The target was a bacterial protein N-acetyltransferase of the RimJ/RimL family.

Target sequence: MIEQNKFVQSLEKDFTTAVPISDGVVTIRLMSDIDADAYAAGADDALVKRFAHLPLEKYTPQVVRNMIRGVIADRLRDRTLAVLTIADASSDSFLGSLVIFDIKKEDAEIGYWVAPTHRGHGVSGRALILSIEIARILGLKKLRARTVRENPASEKSLLKAGFSWVSEAQLEETPSGKIEMSICYCVEL

Starting minibinder sequence: MRLTKKDIASLRRSLRIFRREFTDEEYDNIKAAIERAARVEGDVEVDDEDEEHIILALLYGLGGQ

Modelled complex:
């Protein structure tokens, strides 16, 4: 078999130089096995599936543990992608997930979702603000994000955190098979 | 891991949409695992090796939009 050149780029700094990080209300930290039940329960929500584009109809805690122990750990070690937990700073309980991906030399994209029982309490805005600080610590110069027109709450959170509108992306197929118009945002660091 | 036919369709799309996030080797392995699962009528229980490849595709549906 002929090996293909890798397309992924590695950060110069380990993700652990930037997490855990907290604003006193939420903490962004490495995902661990203790998150698996809550992740699986939150991923069962229709809005999470739609807007986070989760491909499976059901995520079991065991599938999530396998992801944490395998691919999530491997990408963290390789510095090519981070799947992180948004946790309550007091209880350390899982509130949602933050992903840093599509890493380039000076910029990366982030995505996030908040579990349905924890929405409406400012979690996403706090997580986005912390993600900017994570990115500064990691040496990035810009963060990118995108959302769809049908998700104005995400746009509101992005704008409040300091992201600026960049452009409408073209129509994009999602894992569910829906075609959506994505909107691109960024913040200079 | 147990997959429905809807899951298999969604995984195929996810693999295509996020093609650039995978090396050629990763892509080929994930695709082969998905297609082995697709040949089974009804729901399928994927073996450990194929599950290991498929879970790689699960990373890239995690962001909010």
């Amino acid at each position: 078999m002929i090996e293909q050149n890798k397309f992924v780029q590695s950060l110069e700094k380990d993700f652990t130089t930037a997490v855990p990080i907290s604003d006193g209300v939420v903490t962004i930290r490495l995902m661990s096995d203790i998150d698996a039940d809550a992740y699986a329960a939150g991923a069962d929500d229709a809005l999470v599936k739609r807007f986070a584009h989760l491909p499976l109809e059901k995520y079991t805690p065991q599938v999530v543990r396998n992801m944490i122990r395998g691919v999530i750990a491997d990408r963290l070690r390789d510095r090519t992608l981070a799947v992180l937990t948004i946790a309550d700073a007091s209880s350390d309980s899982f509130l949602g997930s933050l992903v840093i991906f599509d890493i380039k030399k000076e910029d990366a994209e982030i995505g996030y979702w908040v579990a349905p029982t924890h929405r409406g309490h400012g979690v996403s805005g706090r997580a986005l603000i912390l993600s900017i600080e994570i990115a500064r610590i990691l040496g990035l110069k810009k963060l990118r994000a995108r959302t769809v027109r049908e998700n104005p709450a995400s746009e509101k959170s992005l704008l409040k955190a300091g992201f600026s509108w960049v452009s409408e992306a073209q129509l994009e197929e999602t894992p569910s098979g829906k075609i959506e118009m994505s909107i691109c945002y960024c913040v200079e660091l | 891991m147990r997959l429905t036919k809807k899951d298999i369709a969604s995984l195929r799309r996810s693999l295509r949409i996020f093609r650039r996030e995978f090396t050629d080797e990763e892509y080929d392995n994930i695709k082969a695992a998905i297609e082995r699962a697709a040949r089974v009528e009804g729901d399928v229980e994927v073996d450990d090796e194929d599950e290991e490849h498929i879970i790689l595709a699960l990373l890239y549906g995690l962001g909010g939009q």

All structures and changes in binding described here were computed, and none was checked by experiment.

## Variant 1: D7Y

The substitution D7Y, in helix 1 of the binder, was predicted to be deleterious. D7 had rested against target L56 and hydrogen-bonded to the backbone of target E57, despite sharing that residue's negative charge. The tyrosine variant could not be placed reliably on the target, so its contacts offered no explanation. The starting design remained the current lead.

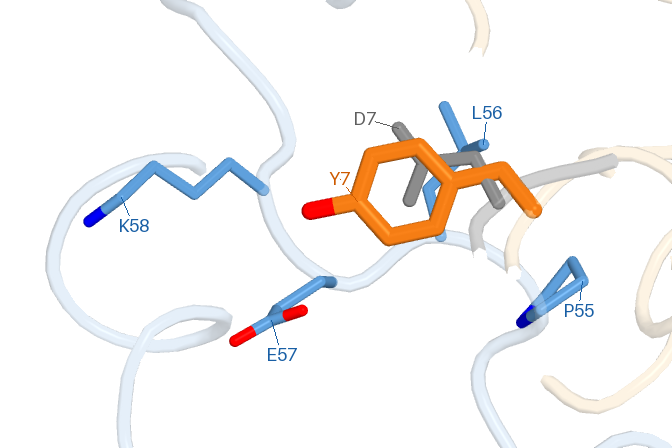
D7Y with target P55, L56, E57 and K58, showing the old side chain in gray, the new one in orange and target residues in blue. Each close-up shows one of several predicted models, with close polar atoms joined by dashes; some don't hold up in repeat predictions, and the text doesn't count them.

## Variant 2: M1F

M1F, in the binder's first strand, left predicted affinity essentially unchanged. Methionine and phenylalanine both contacted target V63, suggesting that either hydrophobic side chain could cover it. A backbone hydrogen bond appeared between binder L62 and target A52 without evident benefit, and the substitution was not kept.

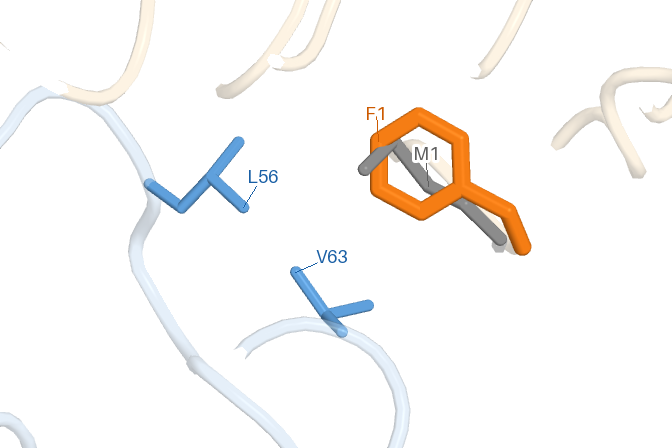
M1F beside target L56 and V63.

## Variant 3: K6L and F22V

Together, K6L in helix 1 and F22V in the following loop were predicted to be neutral. Leucine maintained contact with target E57 but could not form the lysine's salt bridge. Binder position 22 only grazed the target, at F7 and R75 before the change and at V8 and R75 afterward. The salt bridge seemed dispensable in this context, and neither substitution was retained.

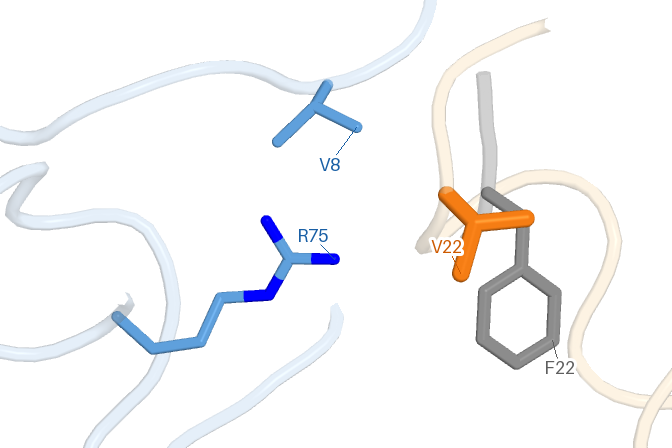
F22V near target V8 and R75.

## Variant 4: D7N and R20P

When D7N and R20P were combined in helix 1, predicted affinity decreased. The pair removed two charges that had lain near like charges, binder D7 near target E57 and binder R20 near target K104, but no dependable model of the complex resulted. Proline may have disturbed the helix, although its effect could not be separated from that of D7N. Both were discarded.

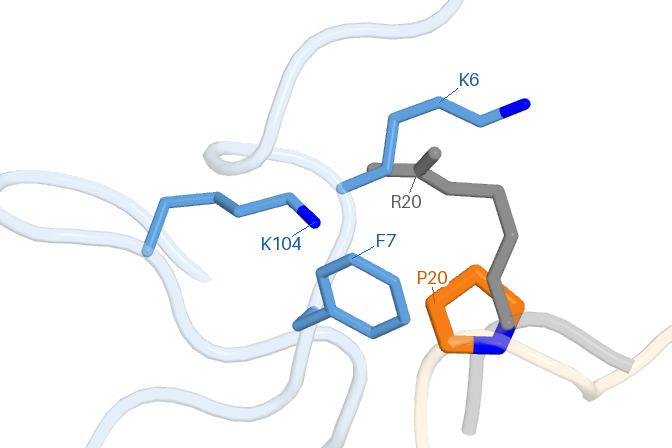
R20P with target K6, F7 and K104.

## Variant 5: R16K

The conservative helix 1 substitution R16K had no appreciable effect on predicted affinity. Arginine had formed a salt bridge with target E173, whereas lysine found no lasting partner. This ion pair therefore appeared to contribute little, as is common for salt bridges exposed to water. The current lead was unchanged.

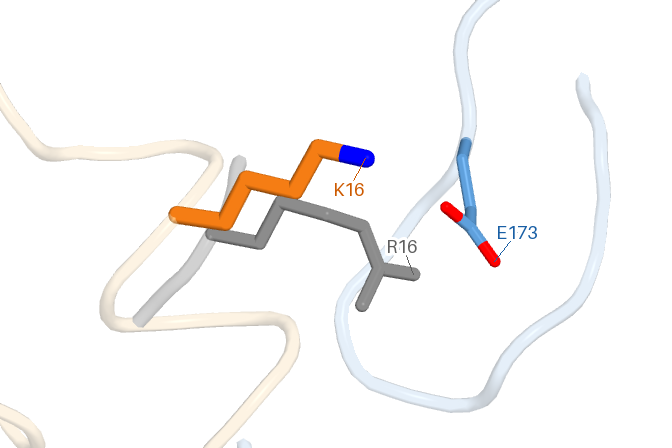
R16K and target E173.

## Variant 6: E25D

E25D, in helix 2, was predicted to be neutral and was not adopted. Neither acidic side chain engaged the target consistently, so shortening it had little to disrupt. Elsewhere, binder L11 lost contact with target P55 at no apparent cost.

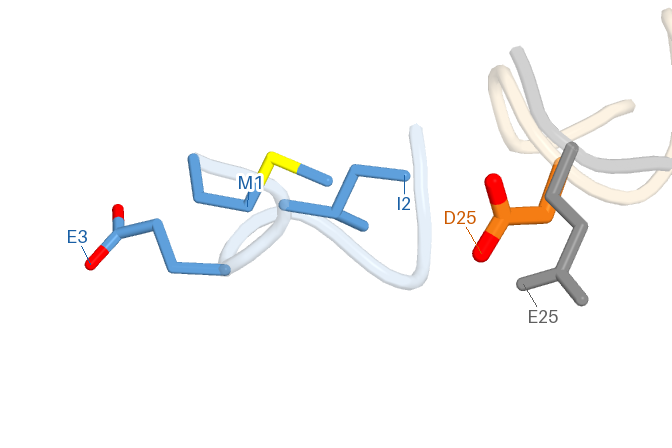
E25D with target M1, I2 and E3.

## Variant 7: L11V

With L11V in helix 1, predicted affinity stayed about the same. Leucine had lain against target P55 and L56, and the shorter valine made no persistent contact with either. That packing seemed to be of secondary importance. The current lead kept its leucine.

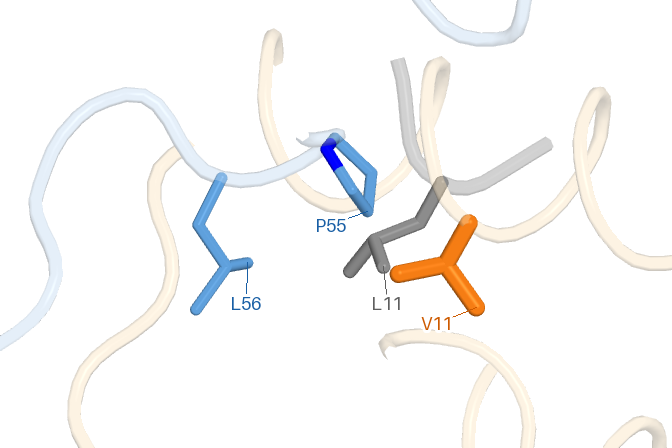
L11V beside target P55 and L56.

## Variant 8: L62P

L62P, in the binder's C-terminal loop, produced a large increase in predicted affinity. Leucine had only brushed target A52 and Y112, whereas proline settled against target F101 and R146. Binder Y60 meanwhile lost its contact with target L81.

Proline restricts backbone rotation, and its ring packs well against aromatic side chains. It may therefore have both stiffened the loop and seated it on a more complementary surface. This variant became the current lead.

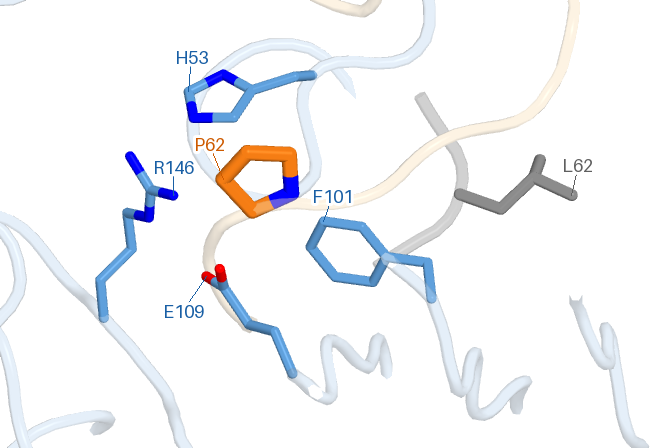
L62P with target H53, F101, E109 and R146, with the previous binder superimposed on the new pose.

## Variant 9: R13N

Introduced into helix 1 of the L62P lead, R13N was predicted to be deleterious. Arginine had extended along target E173, P175 and G177 and hydrogen-bonded to the backbone of P175 and S176. Asparagine preserved only the packing and hydrogen bond at P175, probably because it was too short to span this part of the target. R13 was retained.

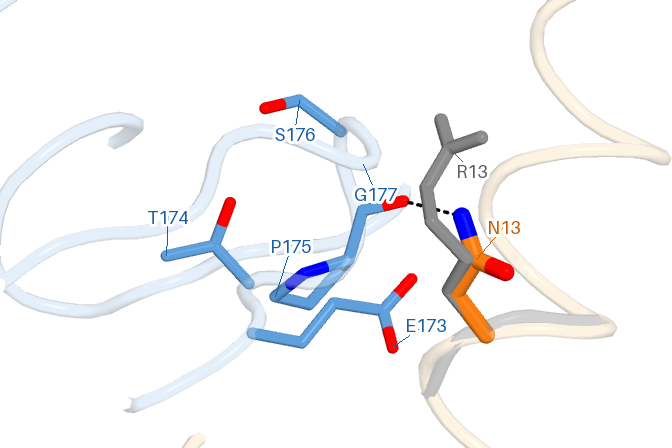
R13N alongside target E173, T174, P175, S176 and G177.

## Variant 10: S14A and L58E

Pairing S14A in helix 1 with L58E in helix 3 sharply decreased predicted affinity. At binder position 14, alanine touched target P175 as serine had. Binder L58 had occupied a hydrophobic patch formed by target L56, Y59 and M67, and glutamate lay instead against P55, L56 and Y59. The cost of placing a charge in these nonpolar surroundings was the likelier cause, although neither substitution was examined alone. The pair was rejected.

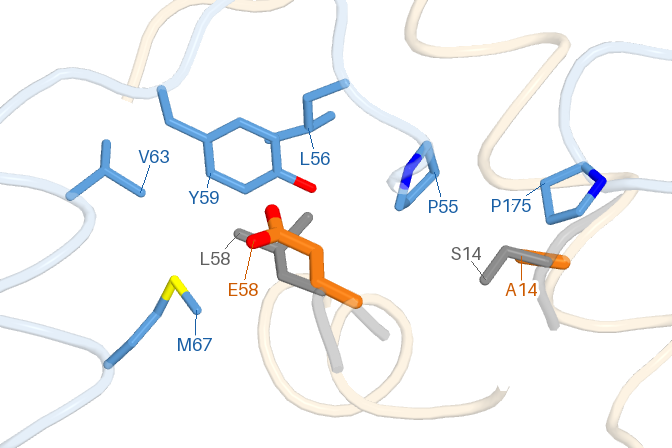
L58E and S14A with target P55, L56, Y59, V63, M67 and P175.

## Variant 11: R13M and R16E

The helix 1 combination of R13M and R16E was predicted to be deleterious. Methionine preserved packing with target E173, P175 and G177 but could not donate the arginine's hydrogen bonds to the target backbone. Glutamate at binder position 16 lost the salt bridge to target E173 and had no stable contact. A new hydrogen bond between binder T4 and target E57 did not compensate.

Because R16K had lost the same salt bridge without penalty, the missing R13 hydrogen bonds or the charge reversal near E173 seemed more plausible causes. Neither substitution was carried forward.

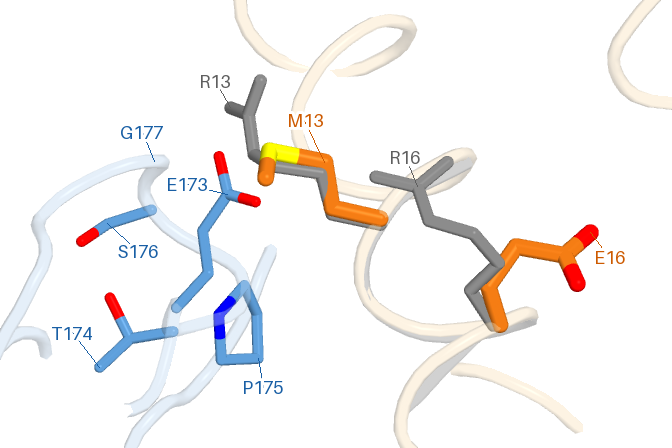
R13M and R16E beside the target segment from E173 to G177.

## Variant 12: M1A and Q65Y

M1A and Q65Y, at the binder's two termini, together lowered predicted affinity. Alanine scarcely reached target V63, which methionine had covered. Tyrosine stayed against target L47, F51 and R119 and touched N151, but lacked the glutamine's contact with V48 and its hydrogen bonds to N151 and the Y112 backbone. Binder F22 and T23 gained contacts with target N5, K6 and F7 between them. Either terminus could have accounted for the decrease, and both substitutions were dropped.

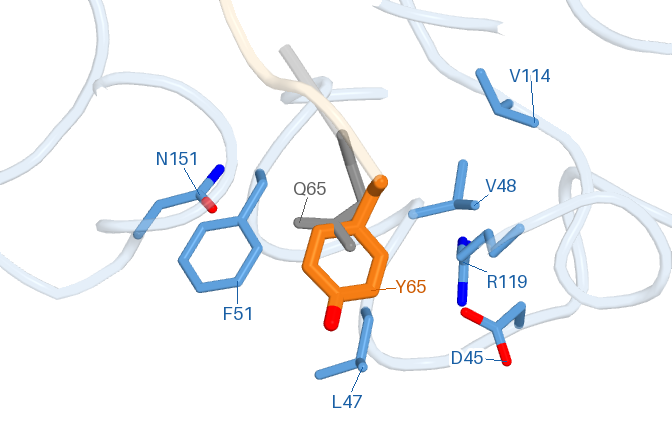
Q65Y among target D45, L47, V48, F51, V114, R119 and N151.

## Variant 13: S10W

S10W, in helix 1, was predicted to be strongly deleterious. The small serine had bridged two target loops through hydrogen bonds to the backbones of P55 and P175. Tryptophan touched a wider surface, comprising target L54, P55, E57, P175 and S176, but made neither bond. The added packing apparently could not replace a close polar fit, and serine was kept.

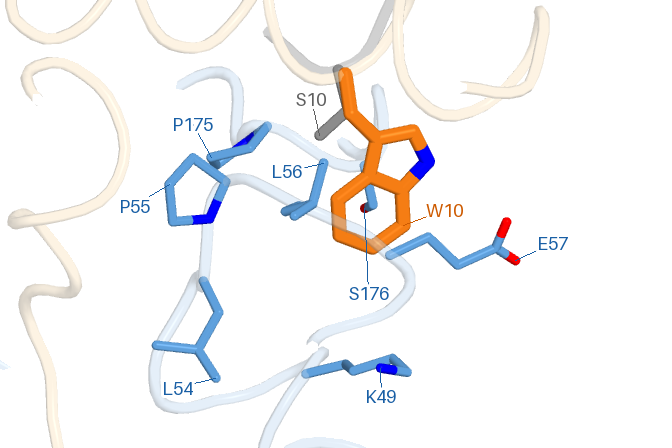
S10W with target K49, L54, P55, L56, E57, P175 and S176.

## Variant 14: I55L

The helix 3 substitution I55L increased predicted affinity. Both isomers contacted target N66, M67 and V71, so the partners at this position did not explain the gain. Nearby, binder L56 gained contact with target R75, and binder Y60 recovered a hydrogen bond to R75 and packing against target L81. Leucine favors helices more than the β-branched isoleucine does and may have let this segment sit better. I55L joined L62P in the current lead.

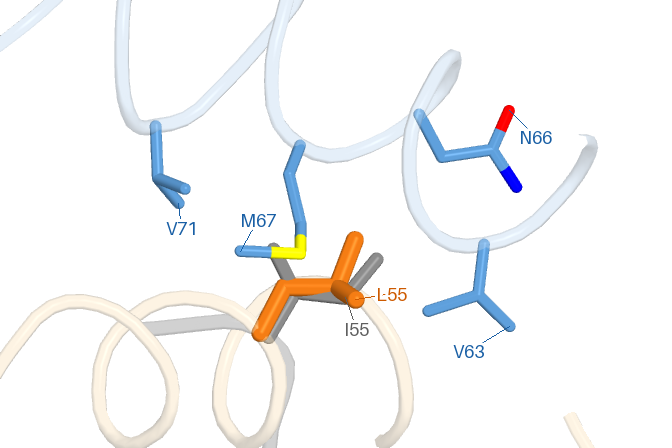
I55L against target V63, N66, M67 and V71.

## Variant 15: Q65M

At the binder's C-terminus, Q65M was predicted to be neutral. Glutamine had contacted target L47, F51, W113 and R119, with a hydrogen bond to N151 and backbone bonds to Y112 and V114. Methionine relocated to target G111, Y112, A145 and L158, and binder P62 lost a backbone hydrogen bond to target H53. New hydrophobic packing may have offset the lost polar interactions. The substitution was not adopted.

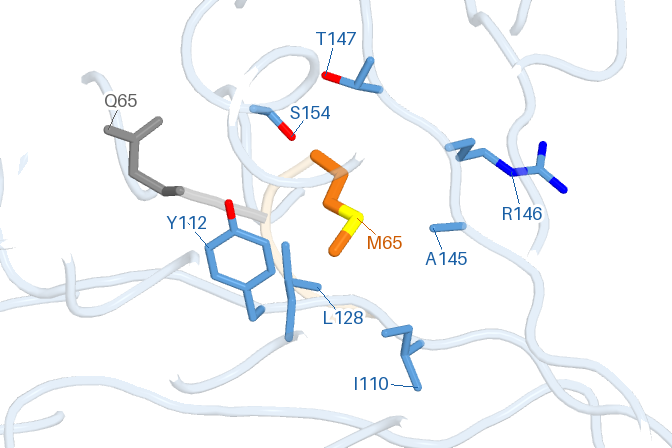
Q65M with target I110, Y112, L128, A145, R146, T147 and S154, with the previous binder overlaid on the new pose.

## Variant 16: D7F and E52D

D7F in helix 1, combined with E52D in helix 3, caused a large decrease in predicted affinity. Phenylalanine lay against target P55 and L56 but gave up the hydrogen bond to the E57 backbone. Binder S10 also lost its packing with target P55, as did binder L11 with both P55 and L56. Binder position 52 remained in only marginal contact with target V71.

These changes suggested that the aromatic ring had displaced its neighbors, although D7F was not isolated. The pair was discarded.

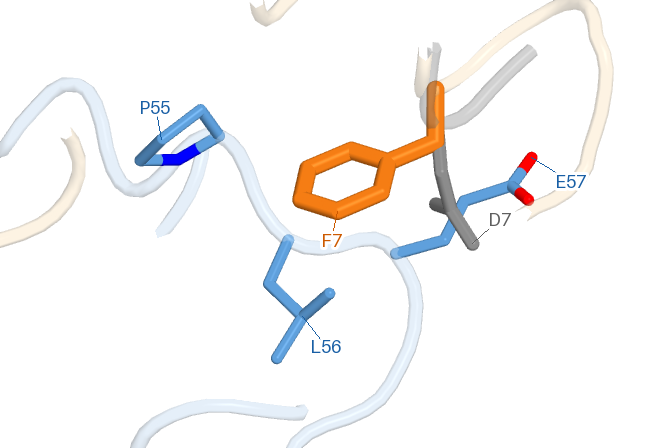
D7F beside target P55, L56 and E57.

## Variant 17: S10F

With S10F in helix 1, predicted affinity fell steeply. Phenylalanine contacted target H53, L54, P55, P175 and S176 but, like tryptophan, lacked the serine's hydrogen bonds to the target backbone. Binder L11 also separated from target L56, and binder P62 lost its hydrogen bond to target H53 and its packing with F101. Both aromatic replacements thus pointed to a site suited to a small hydrogen-bond donor. The current lead stood.

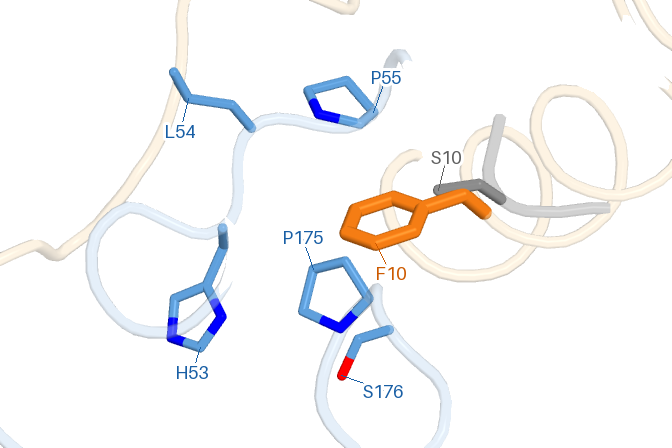
S10F with target H53, L54, P55, P175 and S176.

## Variant 18: E21M and Y60F

E21M in helix 1 and Y60F in the C-terminal loop were jointly predicted to be beneficial. Binder E21 had hydrogen-bonded to the backbone of target D102 while holding its charge near that acidic side chain. Methionine lost this bond, kept a backbone hydrogen bond to target R75 and packed against F101 and D102. At binder position 60, phenylalanine gave up the tyrosine's hydrogen bond to target R75, stayed on L81 and also reached F101.

Elsewhere, binder R20 gained a salt bridge with target D102, and binder G64 a backbone hydrogen bond with target F51. Binder L11 lost contact with target P55, and binder P62 its hydrogen bond to target H53. Relief of charge repulsion and fuller hydrophobic coverage of F101 plausibly explained the gain, but neither substitution could be credited alone. Both were carried forward.

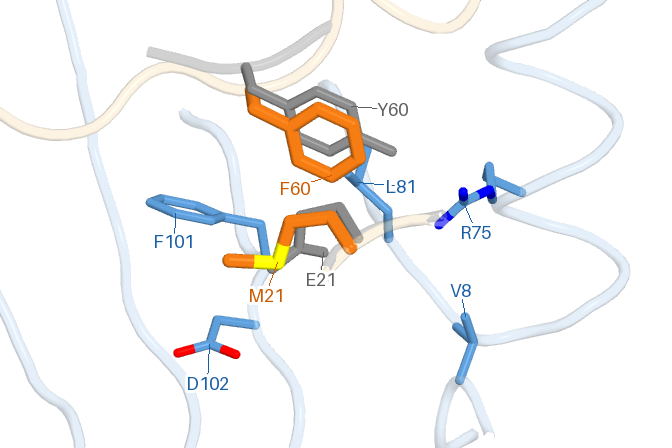
E21M and Y60F with target V8, R75, L81, F101 and D102.

## The best design and the target's preferences

The best design carried E21M, I55L, Y60F and L62P. Its predicted affinity was far higher than that of the starting design, and its interface was modelled with confidence.

Final minibinder sequence: MRLTKKDIASLRRSLRIFRRMFTDEEYDNIKAAIERAARVEGDVEVDDEDEEHILLALLFGPGGQ

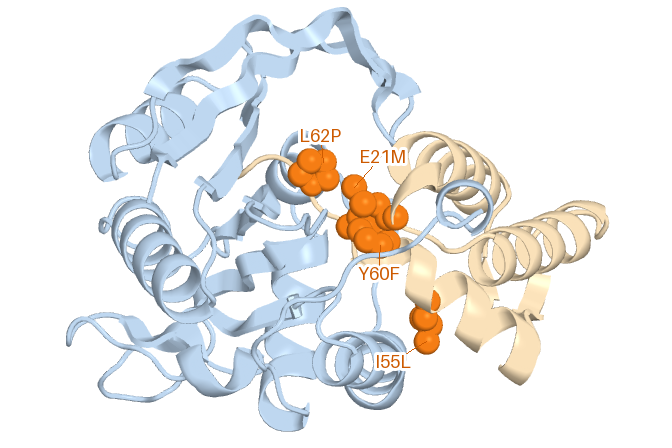
The whole final complex, with the target in pale blue, the binder in pale orange and the side chains that differ from the starting design as orange spheres.

The predictions favored a nonpolar surface along binder helix 3 and the following loop. Leucines at 55, 58 and 59 covered the target patch that included L56, M67, V71 and L81, although position 59 was never varied. Binder M21, F60 and P62 converged on target F101, with proline giving the largest predicted gain. At binder position 65, glutamine and methionine served comparably through different contacts.

In helix 1, the predictions favored side chains that hydrogen-bonded to the target backbone: aspartate at 7 for target E57, a small serine at 10 for P55 and P175, and a long arginine at 13 for P175 and S176. The salt bridges of binder K6 and R16 and the packing of L11 appeared less important.

The clearest changes to avoid, according to the predictions, were aromatic residues at binder position 10 and shortening R13 to asparagine. Every variant that replaced D7 was also disfavored, and paired substitutions suggested keeping acidic side chains away from target D102 and from the hydrophobic patch under binder position 58.